Target, thioredoxin 1 from Pseudomonas: MGVANTVIHDLNEYQRILKEHPLVIVLFTSPSCSACLGADKKFNAVAEKYAGRVKSLLLDPSQTPRIDEVDGTPTLLVYEKGDRVEILHGIGAPDEQQNLLECVFSDYAP

Starting binder, a nanobody (VHH): QVQLVESGGGLVQPGGSLRLSCAASGFPISKKRMSWVRQAPGEGFEWVSSILLPFLIEDGDSAKGRFTTSRDDAKNTLYLQMSNLQPEDTGVYYCATSRRYKDGWEFKSWGQGTQVTVSS

The predicted pose of the binder on its target:
């Protein structure tokens, strides 16, 4: 797990990451989320294609400070220059998730 | 090279319907967020709708309840089905590649537009 090994306990740290990187894409998942099955592997696979261009985070909402509008999993957020530019409540059925993630990364990554 | 070509516009009476098409070349439409944008005479651009995937469509206020956005990935074509057209829907309709930006949209590649005229 690339970025998933980083646990962010402090909201100030979360905000610092958002400000330090021009483009940040965050996926929230949890082990108890049936809709998240396999989503972590798909996210990591797509994120690897954009290493160095996109800061990617895979986080568990139970181990992360409360983030506004993250009310369930999976939830995908895109931040550009510290501003949240997109939030998706759900990332589609398992067979749609790879294509959705690829579209989102390609839309925003330089 | 990226090209977008709109078609299907025309003259229609109030309450009528039109289907606009946007044929794309140079990229797979299935891999880009696409938008419909319109411009009424003497006015700025108004976002109409956007589609990323068939289940992820967002409509502007002007489109809700009257317009349906769709695409055919095999034909690489975006569609706008318009119904119950009114004179205020008159304008040039464009398709564009797009992405979210803050509280709005950034439109990148544009077509030439197709004219829609609603008058009795």
């Amino acid at each position: 797990m690339g970025v998933a090994n980083t646990v962010i306990h402090d909201l100030n740290e979360y905000q610092r990451i958002l400000k330090e990187h021009p483009l940040v894409i965050v996926l929230f998942t949890s082990p108890s989320c049936s809709a998240c099955l396999g989503a972590d592997k798909k996210f990591n696979a797509v994120a690897e294609k954009y290493a160095g261009r996109v800061k990617s985070l895979l986080l568990d909402p139970s181990q992360t400070p409360r983030i506004d509008e993250v009310d369930g999993t999976p939830t995908l957020l895109v931040y550009e220059k510290g501003d949240r530019v997109e939030i998706l409540h759900g990332i589609g059925a398992p067979d749609e998730q790879q294509n959705l993630l690829e579209c989102v990364f390609s839309d925003y990554a330089p | 090279q990226v090209q977008l070509v709109e078609s299907g516009g025309g003259l229609v009476q109030p309450g009528g319907s039109l289907r606009l098409s946007c044929a794309a070349s140079g990229f797979p439409i299935s891999k880009k967020r696409m938008s419909w944008v319109r411009q009424a005479p003497g006015e700025g651009f108004e976002w109409v709708s956007s589609i990323l995937l068939p289940f992820l469509i967002e409509d502007g206020d002007s489109a809700k309840g009257r317009f349906t956005t769709s695409r055919d990935d095999a034909k690489n074509t975006l569609y706008l089905q318009m119904s119950n057209l009114q004179p205020e829907d008159t304008g040039v309709y464009y398709c564009a590649t797009s992405r979210r930006y803050k509280d709005g949209w950034e439109f990148k590649s544009w077509g030439q537009g197709t004219q829609v005229t609603v008058s009795s």

The site on the target combines helical residues (E96, N99, L100, C103, V104, S106, D107, Y108), strand residues (E80, D83, V85, E86, L88) and the loop residues I91 and G92, so acidic groups lie alongside a hydrophobic patch. Numbering runs sequentially along each chain and follows no antibody scheme. None of these binders has been made or assayed: all structures and effects on binding are computed.

## Trial 1: L53Q

Problem: What happens when the replacement L53Q puts a polar side chain into the binder's CDR2?

Solution: Predicted affinity rises. Leucine rests against target L100, and glutamine keeps that contact while adding a hydrogen bond to target N99. Its methylene groups and amide tip probably suit a spot where nonpolar and polar surfaces meet. This design becomes the current lead.

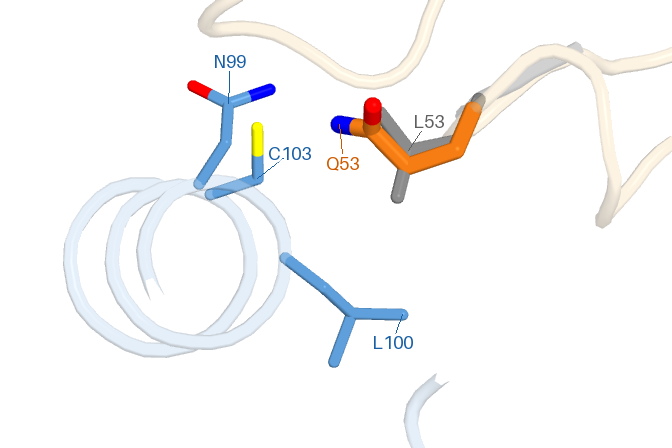
L53Q is shown with the old side chain in gray, the new one in orange, and target N99, L100 and C103 in blue. Only one of the repeated predictions is pictured each time, with dashes for its possible hydrogen bonds; the text goes by what most predictions agree on, which may be fewer bonds.

## Trial 2: K31R

Problem: Does it matter which basic residue sits at CDR1 position 31, as K31R asks?

Solution: Predicted affinity is essentially unchanged. Lysine lies against target N99, hydrogen-bonds to it and forms a salt bridge with target E102. Arginine retains only the hydrogen bond, which suggests that the salt bridge contributes little. K31 stays.

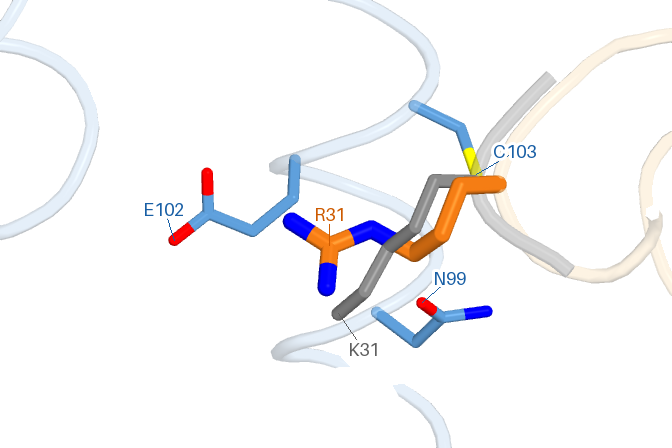
K31R is shown with target N99, E102 and C103.

## Trial 3: R100Y

Problem: How does the binder fare with R100Y, an aromatic ring in place of a charge in CDR3?

Solution: The replacement is expected to hurt. Tyrosine still lies against target E86 and keeps the backbone hydrogen bond with target Y108, but it cannot form arginine's salt bridge with E86. Other contacts shift, with both gains and losses, but the missing charge pair is the likeliest cause. R100 stays.

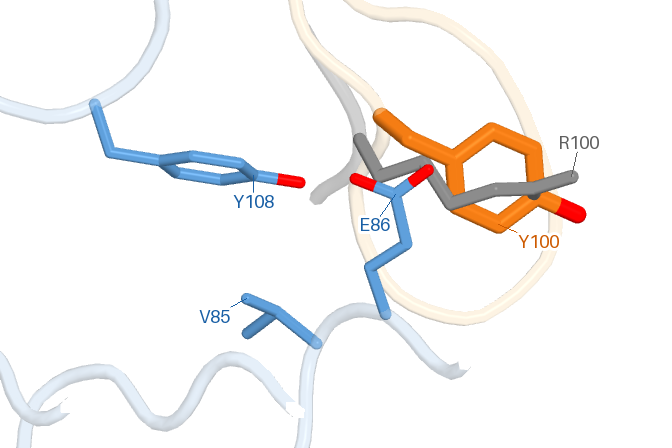
R100Y is shown with target V85, E86 and Y108.

## Trial 4: S30T

Problem: What does the extra methyl group of S30T do in CDR1?

Solution: It makes no appreciable difference to predicted binding. Both residues hydrogen-bond to target N99 through the backbone, an interaction that need not depend on the side chain. The current lead keeps S30.

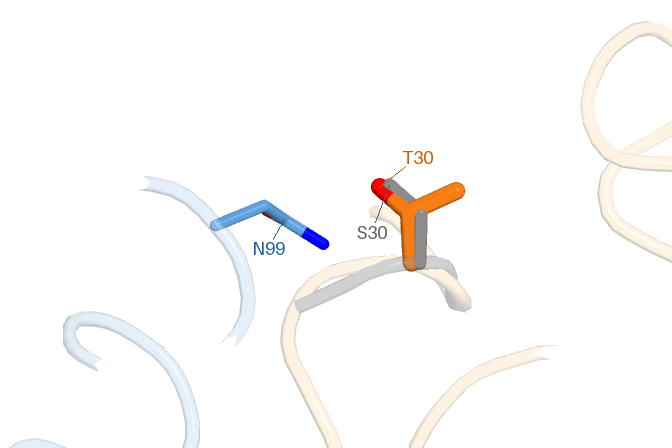
S30T is shown with target N99.

## Trial 5: S98H

Problem: What follows from S98H, which places a ring near the start of CDR3?

Solution: Predicted affinity falls. Serine and histidine each only graze target D107, so direct contacts do not explain the loss. The larger side chain may crowd the binder's own loop. The replacement is dropped.

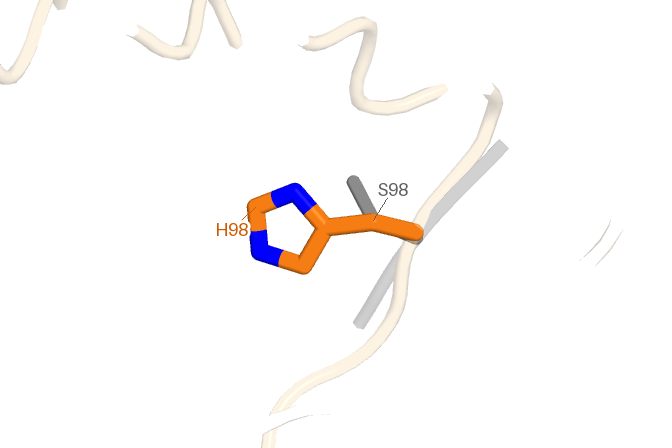
S98H is shown with no target residue close enough to draw.

## Trial 6: R99L

Problem: What is the effect of making CDR3 position 99 hydrophobic with R99L?

Solution: This is predicted to destabilize the complex severely. Arginine forms a salt bridge with target E80 and lies against target Y108. With leucine, the binder cannot be placed reliably, so the new contacts are unknown. Losing arginine's reach and charge is a plausible cause, and R99 stays.

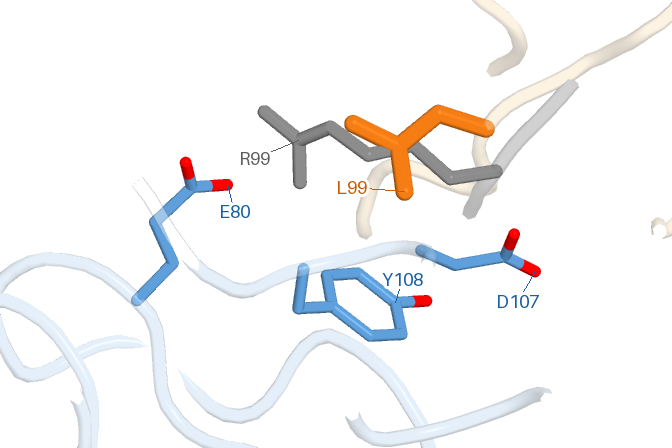
R99L is shown with target E80, D107 and Y108.

## Trial 7: K102A

Problem: How does trimming a CDR3 lysine to a methyl group, K102A, affect binding?

Solution: It is expected to reduce affinity. Lysine both leans on target D83 and forms a salt bridge with it, whereas alanine merely brushes target D83, R84 and V85. Charge and bulk disappear together, so this trial cannot separate them. K102 is retained.

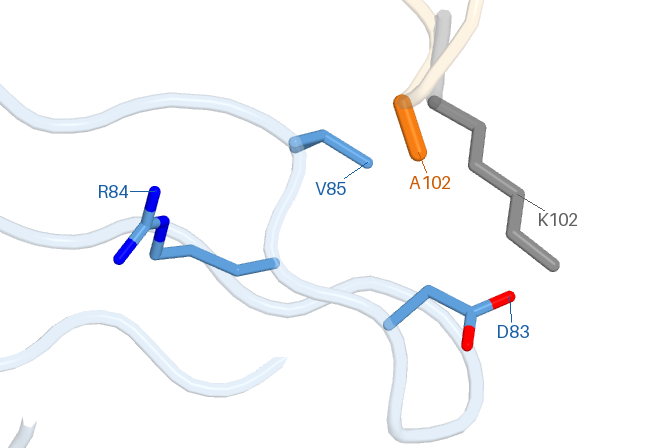
K102A is shown with target D83, R84 and V85.

## Trial 8: L52V

Problem: What comes of L52V, a shorter hydrophobic side chain in CDR2?

Solution: Predicted affinity drops. Leucine nestles against target L100 and C103, while the valine variant yields no dependable model of the complex. Valine may be too short to fill that space, though this cannot be checked against its contacts. L52 stays.

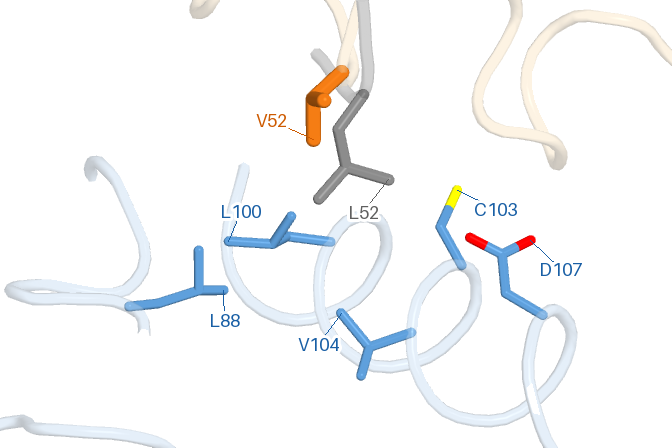
L52V is shown with target L88, L100, C103, V104 and D107.

## Trial 9: Y101L

Problem: What happens when Y101L takes an aromatic ring out of CDR3?

Solution: The replacement is expected to help. Tyrosine makes no consistent contact with the target, and leucine only skims target E80 and V85. Such light contact hardly explains the gain, but less bulk may let the loop settle more easily. L101 enters the current lead.

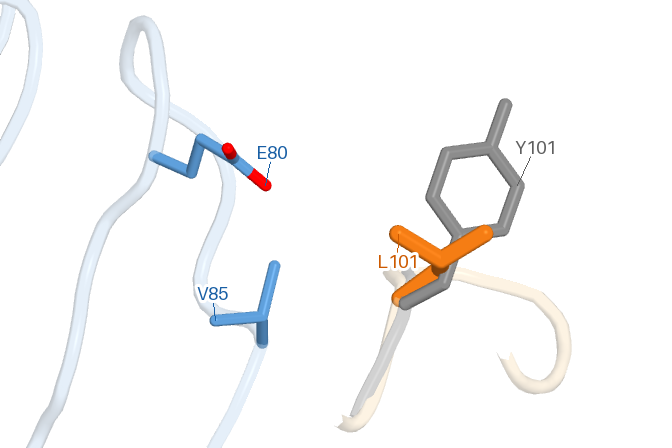
Y101L is shown with target E80 and V85.

## Trial 10: R99S

Problem: How does a small polar residue perform at binder position 99, in R99S?

Solution: Predicted affinity falls sharply. Serine hydrogen-bonds to the backbone of target D107, and binder R33 gains a salt bridge with that same residue. These apparently cannot make up for arginine's lost contacts with target E80 and Y108. Taken with R99L, this points to a need for a long, positive side chain, and R99 remains.

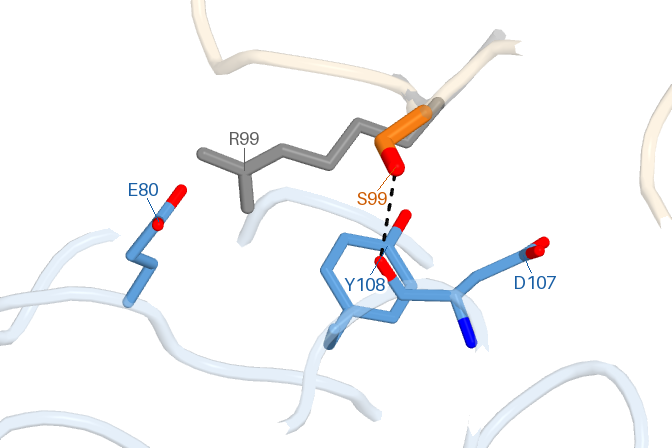
R99S is shown with target E80, D107 and Y108.

## Trial 11: L101S

Problem: Where does L101S, making this CDR3 position small and polar, leave the binder?

Solution: The change is expected to enhance affinity. Leucine's faint contact with target E80 and V85 dwindles to a faint contact with V85 alone, so the contacts offer no explanation. As with Y101L, shedding bulk may ease the loop's fit. S101 is carried forward.

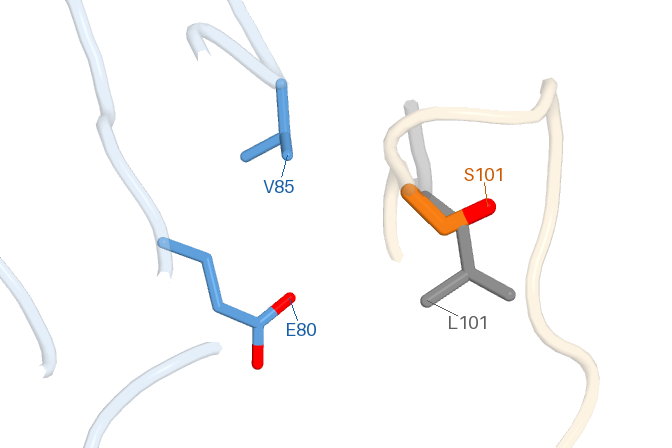
L101S is shown with target E80 and V85.

## Trial 12: S98G

Problem: What results when S98G removes the side chain at binder position 98?

Solution: Glycine is predicted to stabilize the complex. Like serine, it only grazes target D107. Elsewhere, binder K32 gains a hydrogen bond to target S106, while binder E106 moves near the similarly charged target E80. Extra room or backbone freedom may be responsible, which would fit the loss with histidine. G98 joins the current lead.

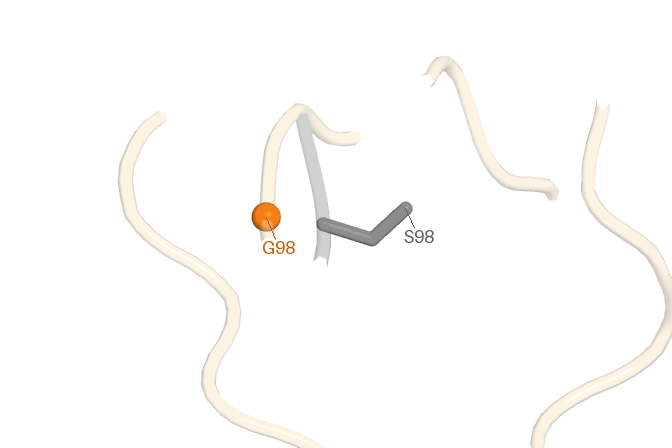
S98G is shown with no target residue near enough to draw.

## Trial 13: F55V

Problem: What does exchanging a CDR2 ring for a branched side chain, F55V, do?

Solution: The exchange is expected to hurt. Phenylalanine spreads across target I91, G92, E96 and L100, whereas valine makes no lasting contact. Hydrogen bonds from binder K32, R33 and Q53 also vanish, suggesting that the ring helps seat the wider interface. F55 stays.

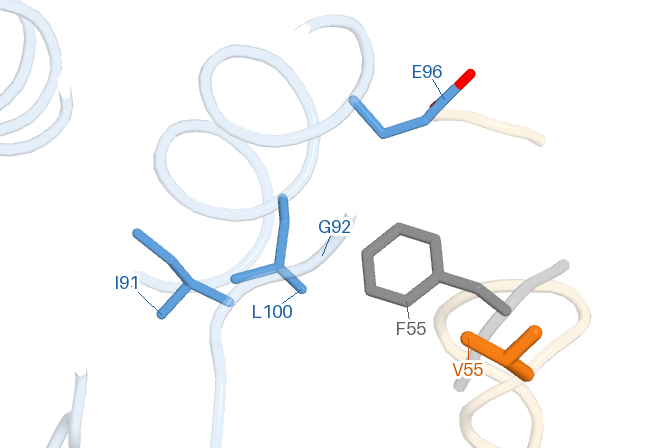
F55V is shown with target I91, G92, E96 and L100.

## Trial 14: K102V

Problem: How does the binder respond to K102V in CDR3?

Solution: Predicted affinity holds about level. Valine loses the salt bridge with target D83 but still sits snugly against that residue, which alanine does not. Close contact therefore seems to matter more than charge, although alanine was tried on an earlier lead. The current lead keeps K102.

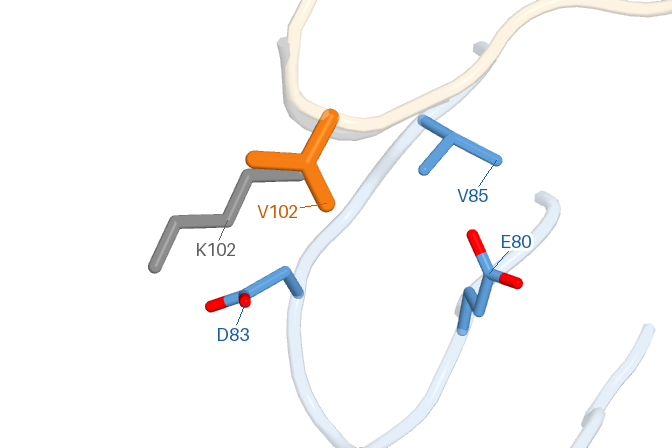
K102V is shown with target E80, D83 and V85.

## Trial 15: S101T

Problem: What changes when S101T adds a methyl group at binder position 101?

Solution: The replacement is expected to be neutral. In the current lead, serine lightly touches target E80 and V85, and threonine brushes only V85. Binder S30 and Q53 lose their hydrogen bonds to target N99 without an evident cost. Either small polar residue seems acceptable, and S101 stays.

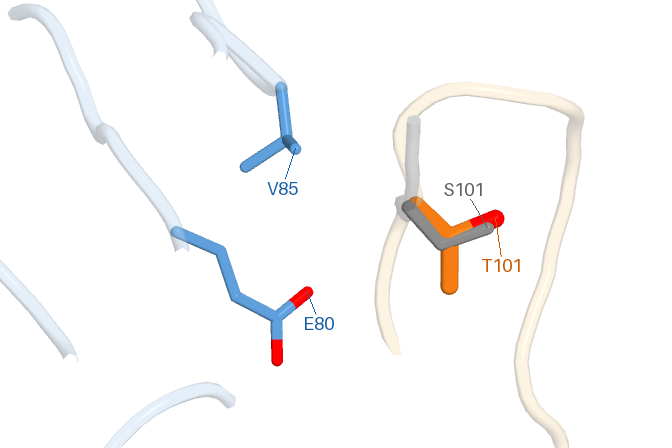
S101T is shown with target E80 and V85.

## Trial 16: E58H

Problem: What is the consequence of E58H, which removes a negative charge from CDR2?

Solution: It is expected to reduce affinity greatly. Glutamate lies near target E86, an apparently repulsive pairing, and histidine has no persistent target contact. Yet binder R100 loses its salt bridge with E86, as it does in R100Y. E58 may help organize the binder's basic side chains, though the contacts do not establish this. E58 is kept.

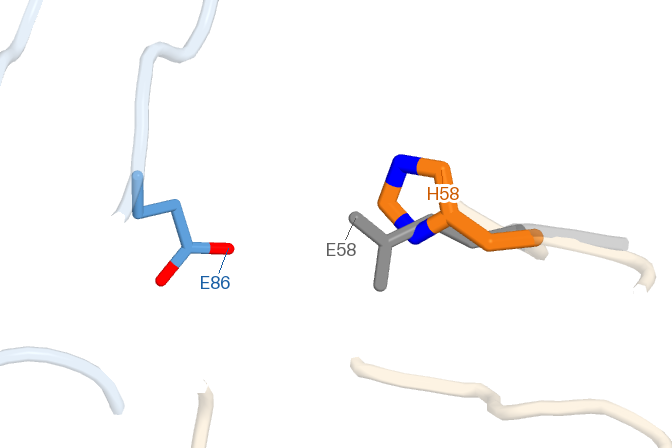
E58H is shown with target E86.

## The final design

The best design overall comes from trial 12 and carries L53Q, S98G and Y101S, the last reached by way of leucine. Its predicted binding is far better than that of the starting nanobody, and its interface is modelled with confidence.

Final sequence: QVQLVESGGGLVQPGGSLRLSCAASGFPISKKRMSWVRQAPGEGFEWVSSILQPFLIEDGDSAKGRFTTSRDDAKNTLYLQMSNLQPEDTGVYYCATGRRSKDGWEFKSWGQGTQVTVSS

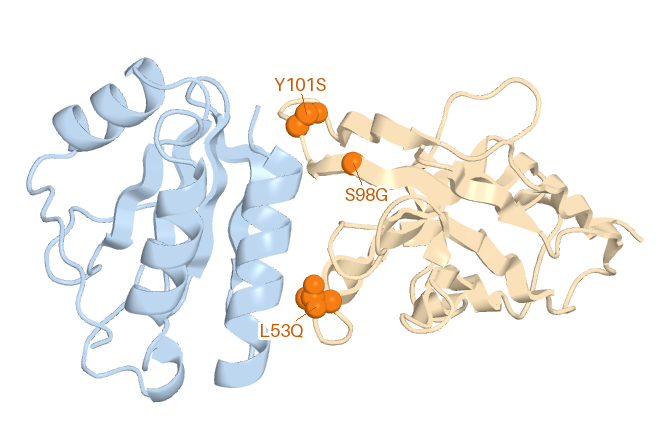
The whole final complex is shown with the target in pale blue, the binder in pale orange, and side chains that differ from the start as orange spheres.

## What this target wants

The predictions favor long, positive side chains at binder positions 99 and 100, pairing with target E80 and E86. Binder R33 also pairs with E86, though it is never varied. At binder position 102, lysine or valine serves, apparently by staying against target D83.

On the hydrophobic patch, the models favor leucine at binder position 52 and a broad ring at 55. Glutamine at 53 suits the boundary between target L100 and N99. Within CDR3, small residues are preferred where contact is marginal: glycine at 98, and serine or threonine at 101.

The predictions argue against neutralizing binder R99 or R100, shortening L52 or F55, cutting position 102 to alanine, or placing bulk at 98 or 101. They also favor keeping binder E58, even though its charge looks mismatched with the target.